Q: The target is the Rep endonuclease domain of the replication-associated protein from Canary circovirus.

Target sequence: AAAAKRWCFTLNNYTAEEEAKVRALLPGEFHFAICGKERGEQGTPHLQGFLHFKKKQRLSALKKLLARAHWEKARGSDHDNEEYCSKENDVILTIGEP

Starting antibody Fv: VH: QVQLQESGPGLVKPSETLSLTCTVSGFSVTSYRNHWVRQAPGKGLEWLGVIRYNRPTKYNTPFTSRLTISVDTSKNQFSLKLSSVTAADTAVYYCARDDPFAIAHWGQGTLVTVSS VL: EIVLTQSPDFQSVTPKEKVTITCRASQSVELSLHWYQQKPDQSPKLLIKHADELESGIPSRFSGSGSGTDFTLTINSLEAEDAATYYCQQYFYWPRTFGQGTKLEIK

Predicted complex (target, then binder):
Amino acid sequence: AAAAKRWCFTLNNYTAEEEAKVRALLPGEFHFAICGKERGEQGTPHLQGFLHFKKKQRLSALKKLLARAHWEKARGSDHDNEEYCSKENDVILTIGEP
Amino acid sequence: QVQLQESGPGLVKPSETLSLTCTVSGFSVTSYRNHWVRQAPGKGLEWLGVIRYNRPTKYNTPFTSRLTISVDTSKNQFSLKLSSVTAADTAVYYCARDDPFAIAHWGQGTLVTVSS
Amino acid sequence: EIVLTQSPDFQSVTPKEKVTITCRASQSVELSLHWYQQKPDQSPKLLIKHADELESGIPSRFSGSGSGTDFTLTINSLEAEDAATYYCQQYFYWPRTFGQGTKLEIK
């Protein structure tokens, strides 16, 4: 799969270990990153995240970070994704600015 | 099932305020961007504005002085008020919801006629 | 504000033929360009999002392509039910804007 700098992810039913991995992301690797805790319409807890790396990443690298997450190349601007990932007002990660 | 339904008066007199409400179901009005779009008879689609509960409302430029979009979280509704209307504001008005970064779910539309 | 110009404004086409509708943006909108179908007295229906992603439930004869300023909607093997007005819409800049529409009619 092609490499990209901007990725979004969703991780359903995240564990404490998976949450800790997100909280531990290193600021130096990103122009902007954000992740929020949300609940789906069925009450399922999930993480909603957006990562804008300084260097292009392939899906295989992202899977090493969060193997169970659903990863997609991001759509929308950094500002759109900041708004989307913070929509339930429970942000666990912010690196940089959009 | 995601549903949006417009409601409000179908006839408004010139110079008065057009007021519409969108009742949503299958999602919380606070969790998504919600839009108003209109279409004058025989014309194209015109984006009016968007509301996101915790964010500044955005309006299309010609409407910034006349248009207010608001949300009522207790009723799961969002609303449009357009002041000082003229015949040019006659249109079908749609409420709609984003799926991420595309307007994907639309109400059926309601015709509002501005006439004496 | 971003102006989207569609071509053609109107097209009369024969069933089973390939139809191409274009949308040109006044500035780059990257991949944030969507296509809608609207039949008389109906709400717009999202067909293609993000330039080339087919919306769930839309027949595979519809496809989208392009990036930046030049975008194309293609209907491969037109069917009678495809008679409608088609709009492109950009979702990159505020305000969001629509193209003027392309009316497609069956011969």

A: All structures and binding outcomes here are a model's predictions, and none has been measured in an assay.

Q: Numbering each chain sequentially, what does heavy p.Pro100Ile do in CDR-H3?

A: Predicted affinity stays about level. Proline rests against Tyr84 on a target helix, and isoleucine does the same, suggesting that either nonpolar side chain suits that ring. Elsewhere, heavy Ser31 reaches target Lys87, while light Arg96 loses its salt bridge to target Asp80. The starting design is kept.

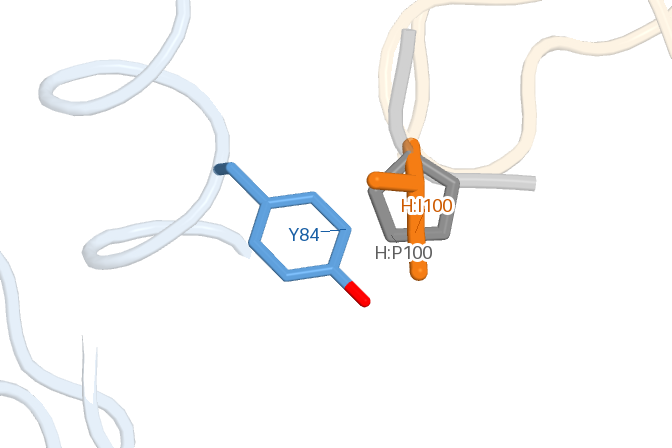
Heavy p.Pro100Ile is shown beside target Tyr84, with the old side chain gray, the new one orange and target residues blue. These views use one predicted model apiece and draw its polar contacts as dashes; only those that persist from model to model count as bonds in the text.

Q: What about light p.Ser32Ala in CDR-L1 with light p.Tyr91Asn in CDR-L3?

A: The calculation has no real preference, so neither is adopted. Light Ser32 only grazes target Gly76, and alanine makes no lasting contact. Tyrosine and asparagine both just brush target Asp80, so there seems little to lose at either position.

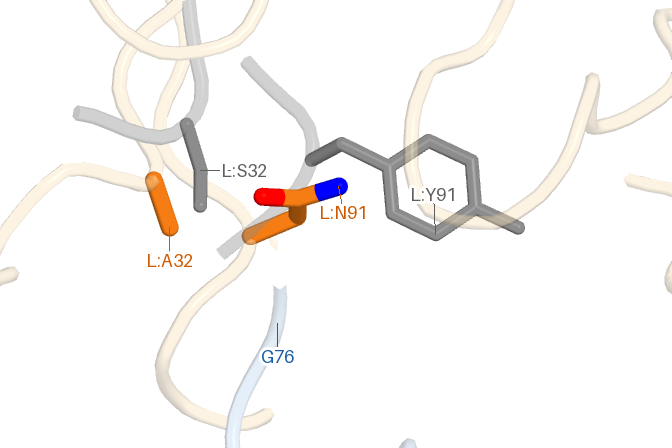
Light p.Ser32Ala and p.Tyr91Asn are shown with target Gly76.

Q: And heavy p.Arg52Tyr in CDR-H2 with heavy p.Pro100Leu?

A: Predicted affinity falls far below that of the start. Heavy Arg52 lies against target Glu83 and Lys87, and heavy Pro100 against target Tyr84, but the variant cannot be placed reliably. Removing a positive charge beside the glutamate may hurt, though either substitution could be responsible.

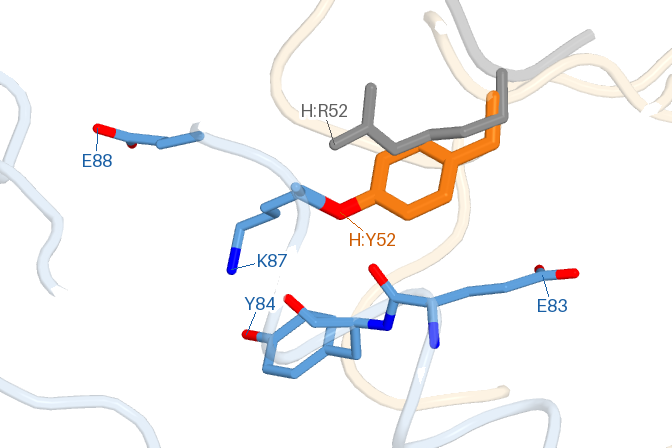
Heavy p.Arg52Tyr is shown with target Glu83, Tyr84, Lys87 and Glu88.

Q: How does light p.Phe92Trp fare in CDR-L3?

A: It is predicted to improve binding and becomes the best design so far. Phenylalanine has no stable contact, whereas tryptophan settles against Gly76 and Ser77 in a target loop. Such small residues leave the backbone accessible, and the larger ring probably reaches a surface that phenylalanine cannot.

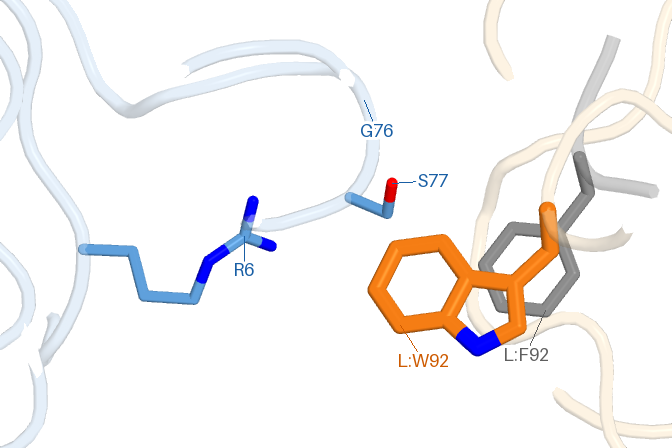
Light p.Phe92Trp is shown with target Arg6, Gly76 and Ser77.

Q: What happens on adding heavy p.Asn34Leu in CDR-H1 and light p.Glu30Asp in CDR-L1?

A: The prediction hardly moves, and the pair is set aside. Neither asparagine nor leucine engages the target. Light Glu30 has no regular partner, and aspartate, with the same charge, only skims target Arg6.

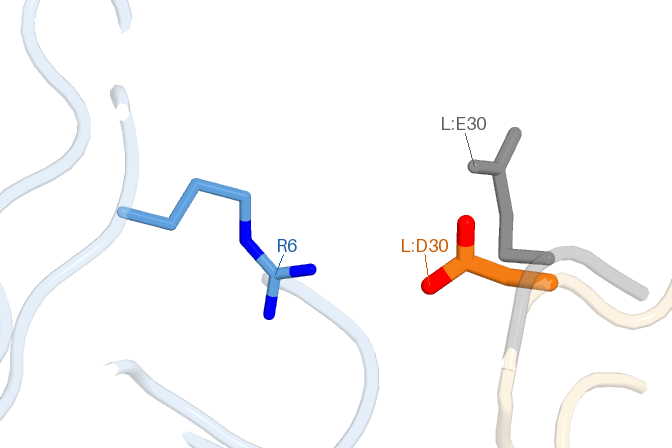
Light p.Glu30Asp is shown near target Arg6.

Q: What does light p.Trp92Leu do?

A: It comes out behind the best design so far in the prediction. Leucine loses tryptophan's contact with target Gly76 and Ser77. Being hydrophobic is apparently not enough here, since a short, branched side chain cannot cover the loop as a broad ring does.

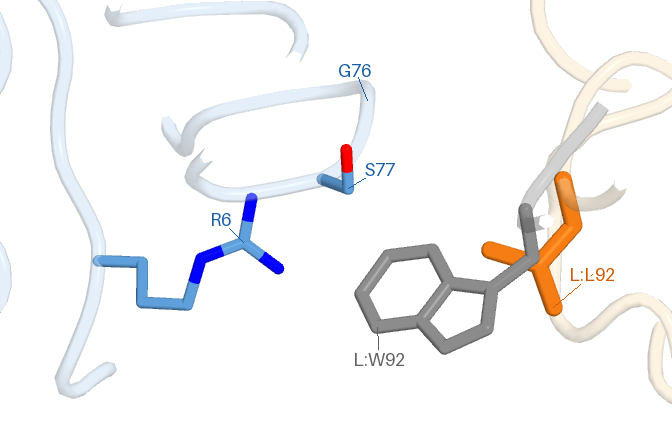
Light p.Trp92Leu is shown with target Arg6, Gly76 and Ser77.

Q: And light p.Glu30Asp by itself?

A: Predicted binding is essentially unchanged, so glutamate stays. Aspartate again comes just within reach of target Arg6, which glutamate does not engage, but the opposite charges form no lasting salt bridge.

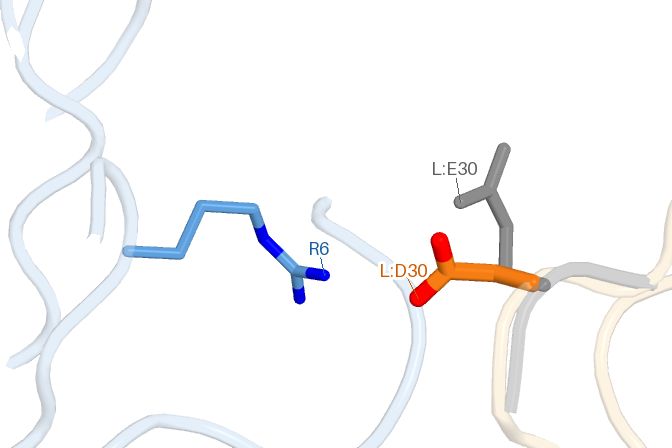
Light p.Glu30Asp is shown with target Arg6.

Q: How about heavy p.Asn54Lys in CDR-H2 with light p.Trp92Phe?

A: The calculation disfavors this design. Lysine gives up asparagine's faint contact with target Asn89, and phenylalanine lets go of target Gly76 and Ser77. The earlier direct comparison of the two rings suggests that losing tryptophan could explain the drop, leaving the lysine's effect unknown.

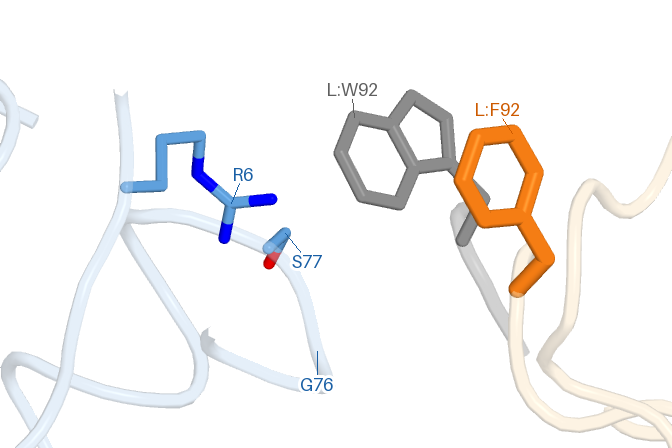
Light p.Trp92Phe is shown with target Arg6, Gly76 and Ser77.

Q: What follows from light p.Trp92Ala?

A: Binding becomes far less likely, by the model. Tryptophan's fit against target Gly76 and Ser77 gives way to a complex with no dependable arrangement. A methyl group presumably covers too little of the loop, and light Trp92 is retained.

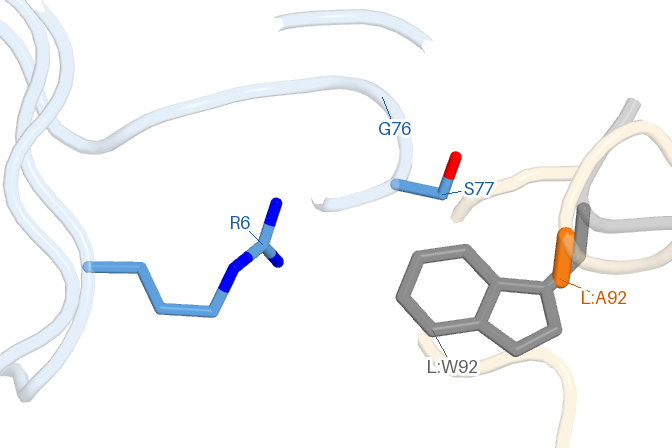
Light p.Trp92Ala is shown with target Arg6, Gly76 and Ser77.

Q: What about light p.Trp94His, also in CDR-L3?

A: Predicted affinity falls, so it is not kept. This tryptophan makes only glancing contact with target Asp80, and histidine makes no consistent contact. That small difference does not readily explain the result, though a smaller, more polar ring might support the surrounding loops less well.

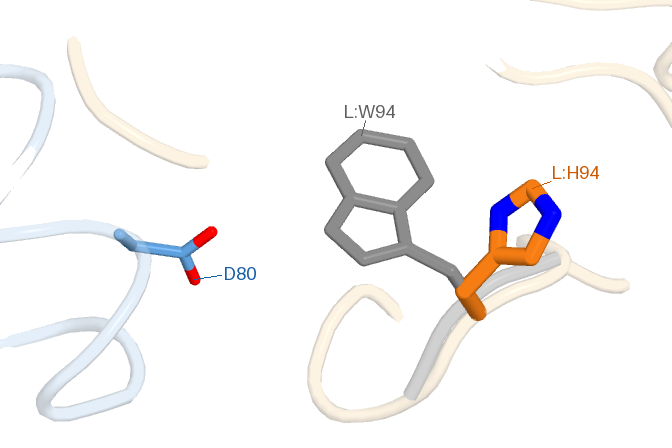
Light p.Trp94His is shown near target Asp80.

Q: And heavy p.Tyr53Arg in CDR-H2 with heavy p.Phe101Leu in CDR-H3?

A: Together they are predicted to impair binding severely. Heavy Phe101 nestles among target Arg75, Gly76, Asp80, Asn81 and Tyr84, of which leucine keeps only Arg75 and Asp80. The salt bridge from light Glu53 to target Arg75 also disappears. Unlike the tyrosine, heavy Arg53 hydrogen-bonds to the backbone of target Lys87 and leans on target Glu88. Poorer filling of the phenylalanine's site is a plausible cause, but this pair does not isolate it.

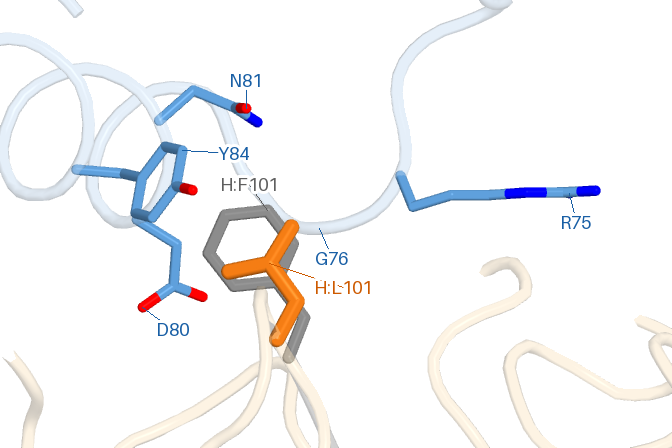
Heavy p.Phe101Leu is shown among target Arg75, Gly76, Asp80, Asn81 and Tyr84.

Q: What does light p.Glu53Gln do in CDR-L2?

A: It roughly ties with the best design so far in the prediction and is not adopted. Glutamate's salt bridge to target Arg75 becomes a hydrogen bond and close packing. A neutral polar partner seems to serve that arginine about as well as a charged one.

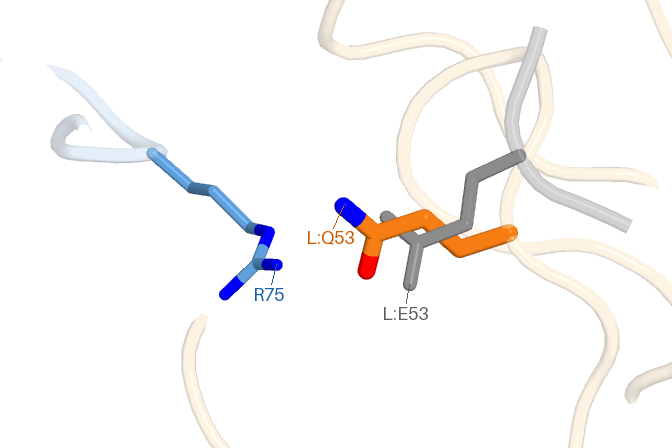
Light p.Glu53Gln is shown beside target Arg75.

Q: How do heavy p.Lys58Ile in CDR-H2 and light p.Trp94Phe fare?

A: They come out slightly ahead in the prediction, and both are carried forward. Neither lysine nor isoleucine holds onto the target, and phenylalanine loses tryptophan's marginal contact with target Asp80. Elsewhere, heavy Arg52 gains a salt bridge to target Glu83, and heavy Tyr53 settles against target Glu83 and Tyr84. The small benefit may therefore be indirect, and cannot be assigned to either substitution.

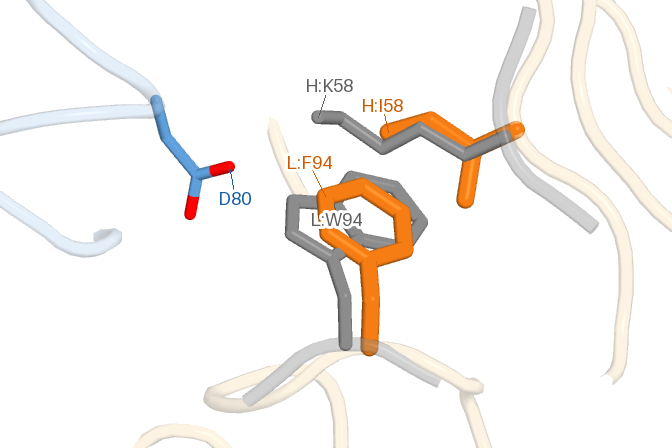
Light p.Trp94Phe and heavy p.Lys58Ile are shown with target Asp80.

Q: What about heavy p.Tyr53Arg with light p.Glu53Thr?

A: Predicted affinity holds about steady, and the best design so far stands. Heavy Tyr53 touches target Glu83, Tyr84 and Lys87, while arginine keeps only Lys87 and adds a hydrogen bond to its backbone. Threonine scarcely reaches target Arg75, so the salt bridge there seems dispensable, unless the two substitutions offset each other.

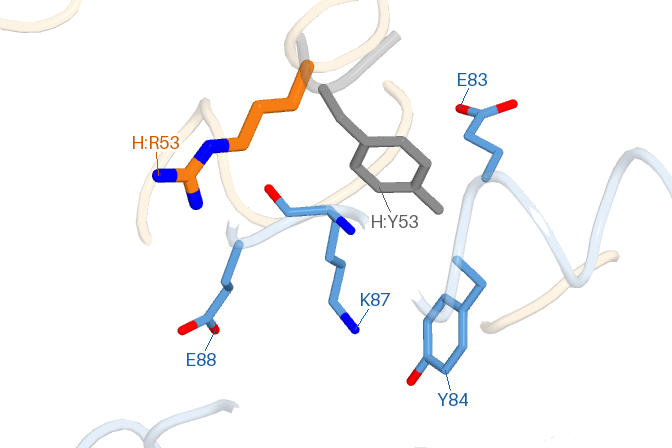
Heavy p.Tyr53Arg is shown with target Glu83, Tyr84, Lys87 and Glu88.

Q: And heavy p.Tyr53Arg with heavy p.Ile58Lys?

A: This pair is disfavored by the calculation and left out. Arginine trades the tyrosine's packing for a hydrogen bond to the backbone of target Lys87 and contact with target Glu88. Heavy position 58 has no target partner either way. Since the same arginine is tolerated in the previous design, isoleucine may help indirectly, but the accompanying substitutions differ.

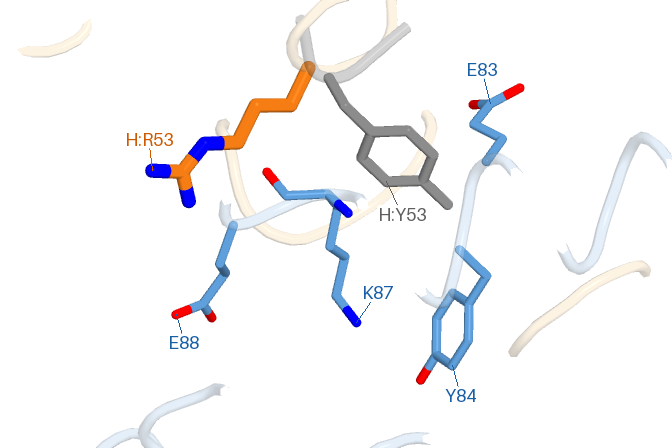
Heavy p.Tyr53Arg is shown near target Glu83, Tyr84, Lys87 and Glu88.

Q: What does heavy p.Ala102Val do in CDR-H3?

A: The model finds binding about equally likely, so alanine stays. Neither side chain engages the target. Hydrogen bonds appear from heavy Ser28 to target Glu41 and from heavy Asn54 to target Lys87, without evident benefit.

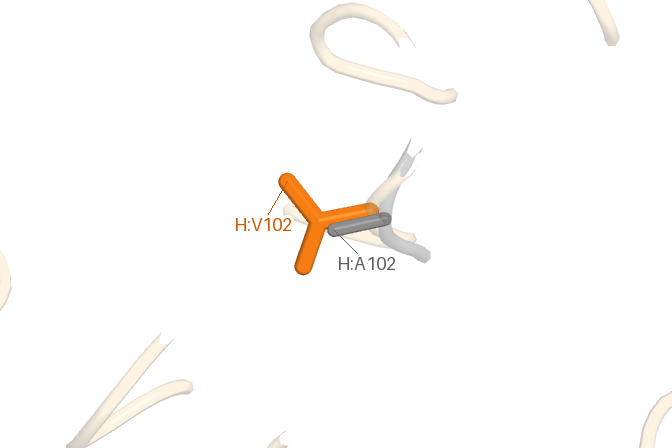
Heavy p.Ala102Val is shown, with no target residue near enough to draw.

Q: How about heavy p.Asn34Leu with heavy p.Ala102Val?

A: Predicted affinity rises sharply, making this the best design so far. Neither position has a steady target contact before or after, but the nearby interface shifts. Heavy Arg52 and Arg55 gain packing against target Lys87, and heavy Arg55 hydrogen-bonds to the backbone of target Ser86. Heavy Tyr53 withdraws from target Glu83, Tyr84 and Lys87.

The substitutions sit next to heavy Arg33 and Phe101, which both touch the target, so added nonpolar bulk may help position the binding loops. Valine alone is neutral, as is leucine alongside light p.Glu30Asp in an earlier design, which suggests cooperation without proving it.

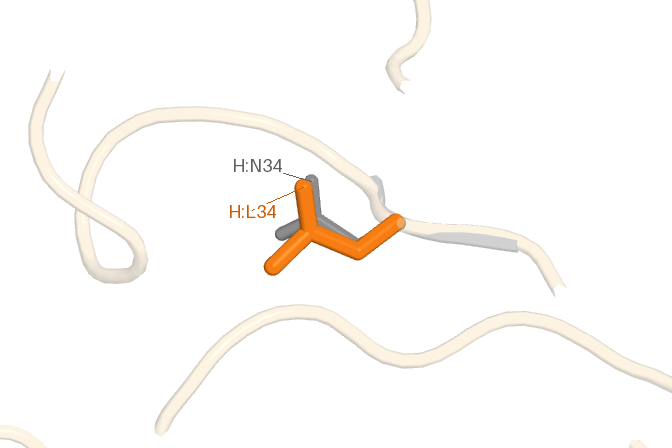
Heavy p.Asn34Leu is shown, with no target residue close enough to appear.

Q: What happens with heavy p.Arg55His in CDR-H2 and light p.Trp92Gln?

A: The design lands far behind in the prediction, with no trustworthy placement on the target. Before the change, heavy Arg55 hydrogen-bonds to target Ser86 and Asn89 and lies along target Lys87, while light Trp92 covers target Arg6, Gly76 and Ser77. Histidine lacks arginine's reach, and glutamine has no ring. Losing tryptophan is costly in other designs, so the histidine's share is uncertain.

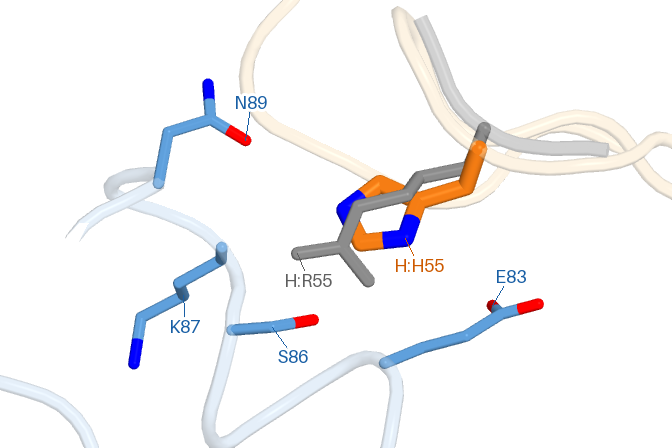
Heavy p.Arg55His is shown with target Glu83, Ser86, Lys87 and Asn89, the old binder overlaid on the new pose.

Q: And light p.Arg96Pro in CDR-L3?

A: The calculation strongly disfavors it, so arginine stays. Its salt bridge to target Asp80 vanishes, and proline supplies no replacement. Heavy Arg52 and Arg55 also lose their packing against target Lys87. Both the missing charge and proline's constraint on the backbone could contribute.

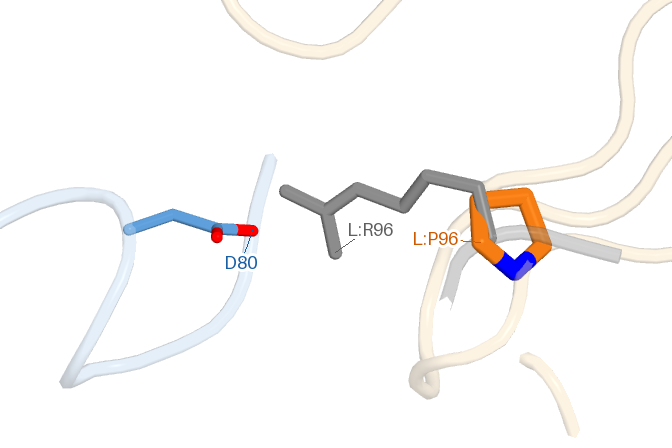
Light p.Arg96Pro is shown beside target Asp80.

Q: Which design is best overall?

A: It combines heavy p.Asn34Leu, p.Lys58Ile and p.Ala102Val with light p.Phe92Trp and p.Trp94Phe. Its predicted binding is far better than that of the start, and its interface is modelled with confidence.

Final sequence: VH: QVQLQESGPGLVKPSETLSLTCTVSGFSVTSYRLHWVRQAPGKGLEWLGVIRYNRPTIYNTPFTSRLTISVDTSKNQFSLKLSSVTAADTAVYYCARDDPFVIAHWGQGTLVTVSS VL: EIVLTQSPDFQSVTPKEKVTITCRASQSVELSLHWYQQKPDQSPKLLIKHADELESGIPSRFSGSGSGTDFTLTINSLEAEDAATYYCQQYWYFPRTFGQGTKLEIK

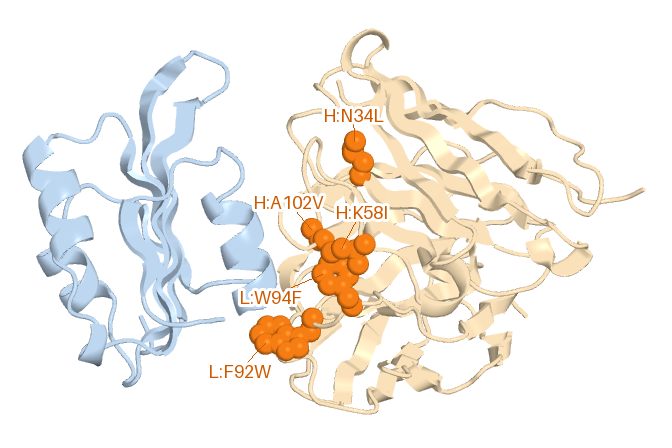
The final complex is shown with the target pale blue, the binder pale orange and side chains that differ from the start as orange spheres.

Q: What does this target want from a binder?

A: The predictions favor arginines facing the target's acidic helix: heavy Arg33 pairs with target Asp80 and Glu83, heavy Arg52 with target Glu83, and light Arg96 with target Asp80. Heavy Arg55 adds hydrogen bonds to target Ser86 and Asn89.

They also favor broad aromatic side chains against the target loop around Gly76. The clearest case is light Trp92, while heavy Phe101 spans that loop and the helix. Heavy Pro100 gives target Tyr84 a nonpolar partner, and light His50 and Glu53 meet target Arg75, although glutamine can replace that glutamate. Away from direct contact, heavy Leu34 with Val102 is strongly favored, and heavy Ile58 with light Phe94 slightly so.

The predictions argue against shrinking light Trp92, or putting histidine at light position 94 or proline at light position 96. They also suggest caution in replacing heavy Arg52, Arg55 or Phe101, though that evidence comes only from paired substitutions.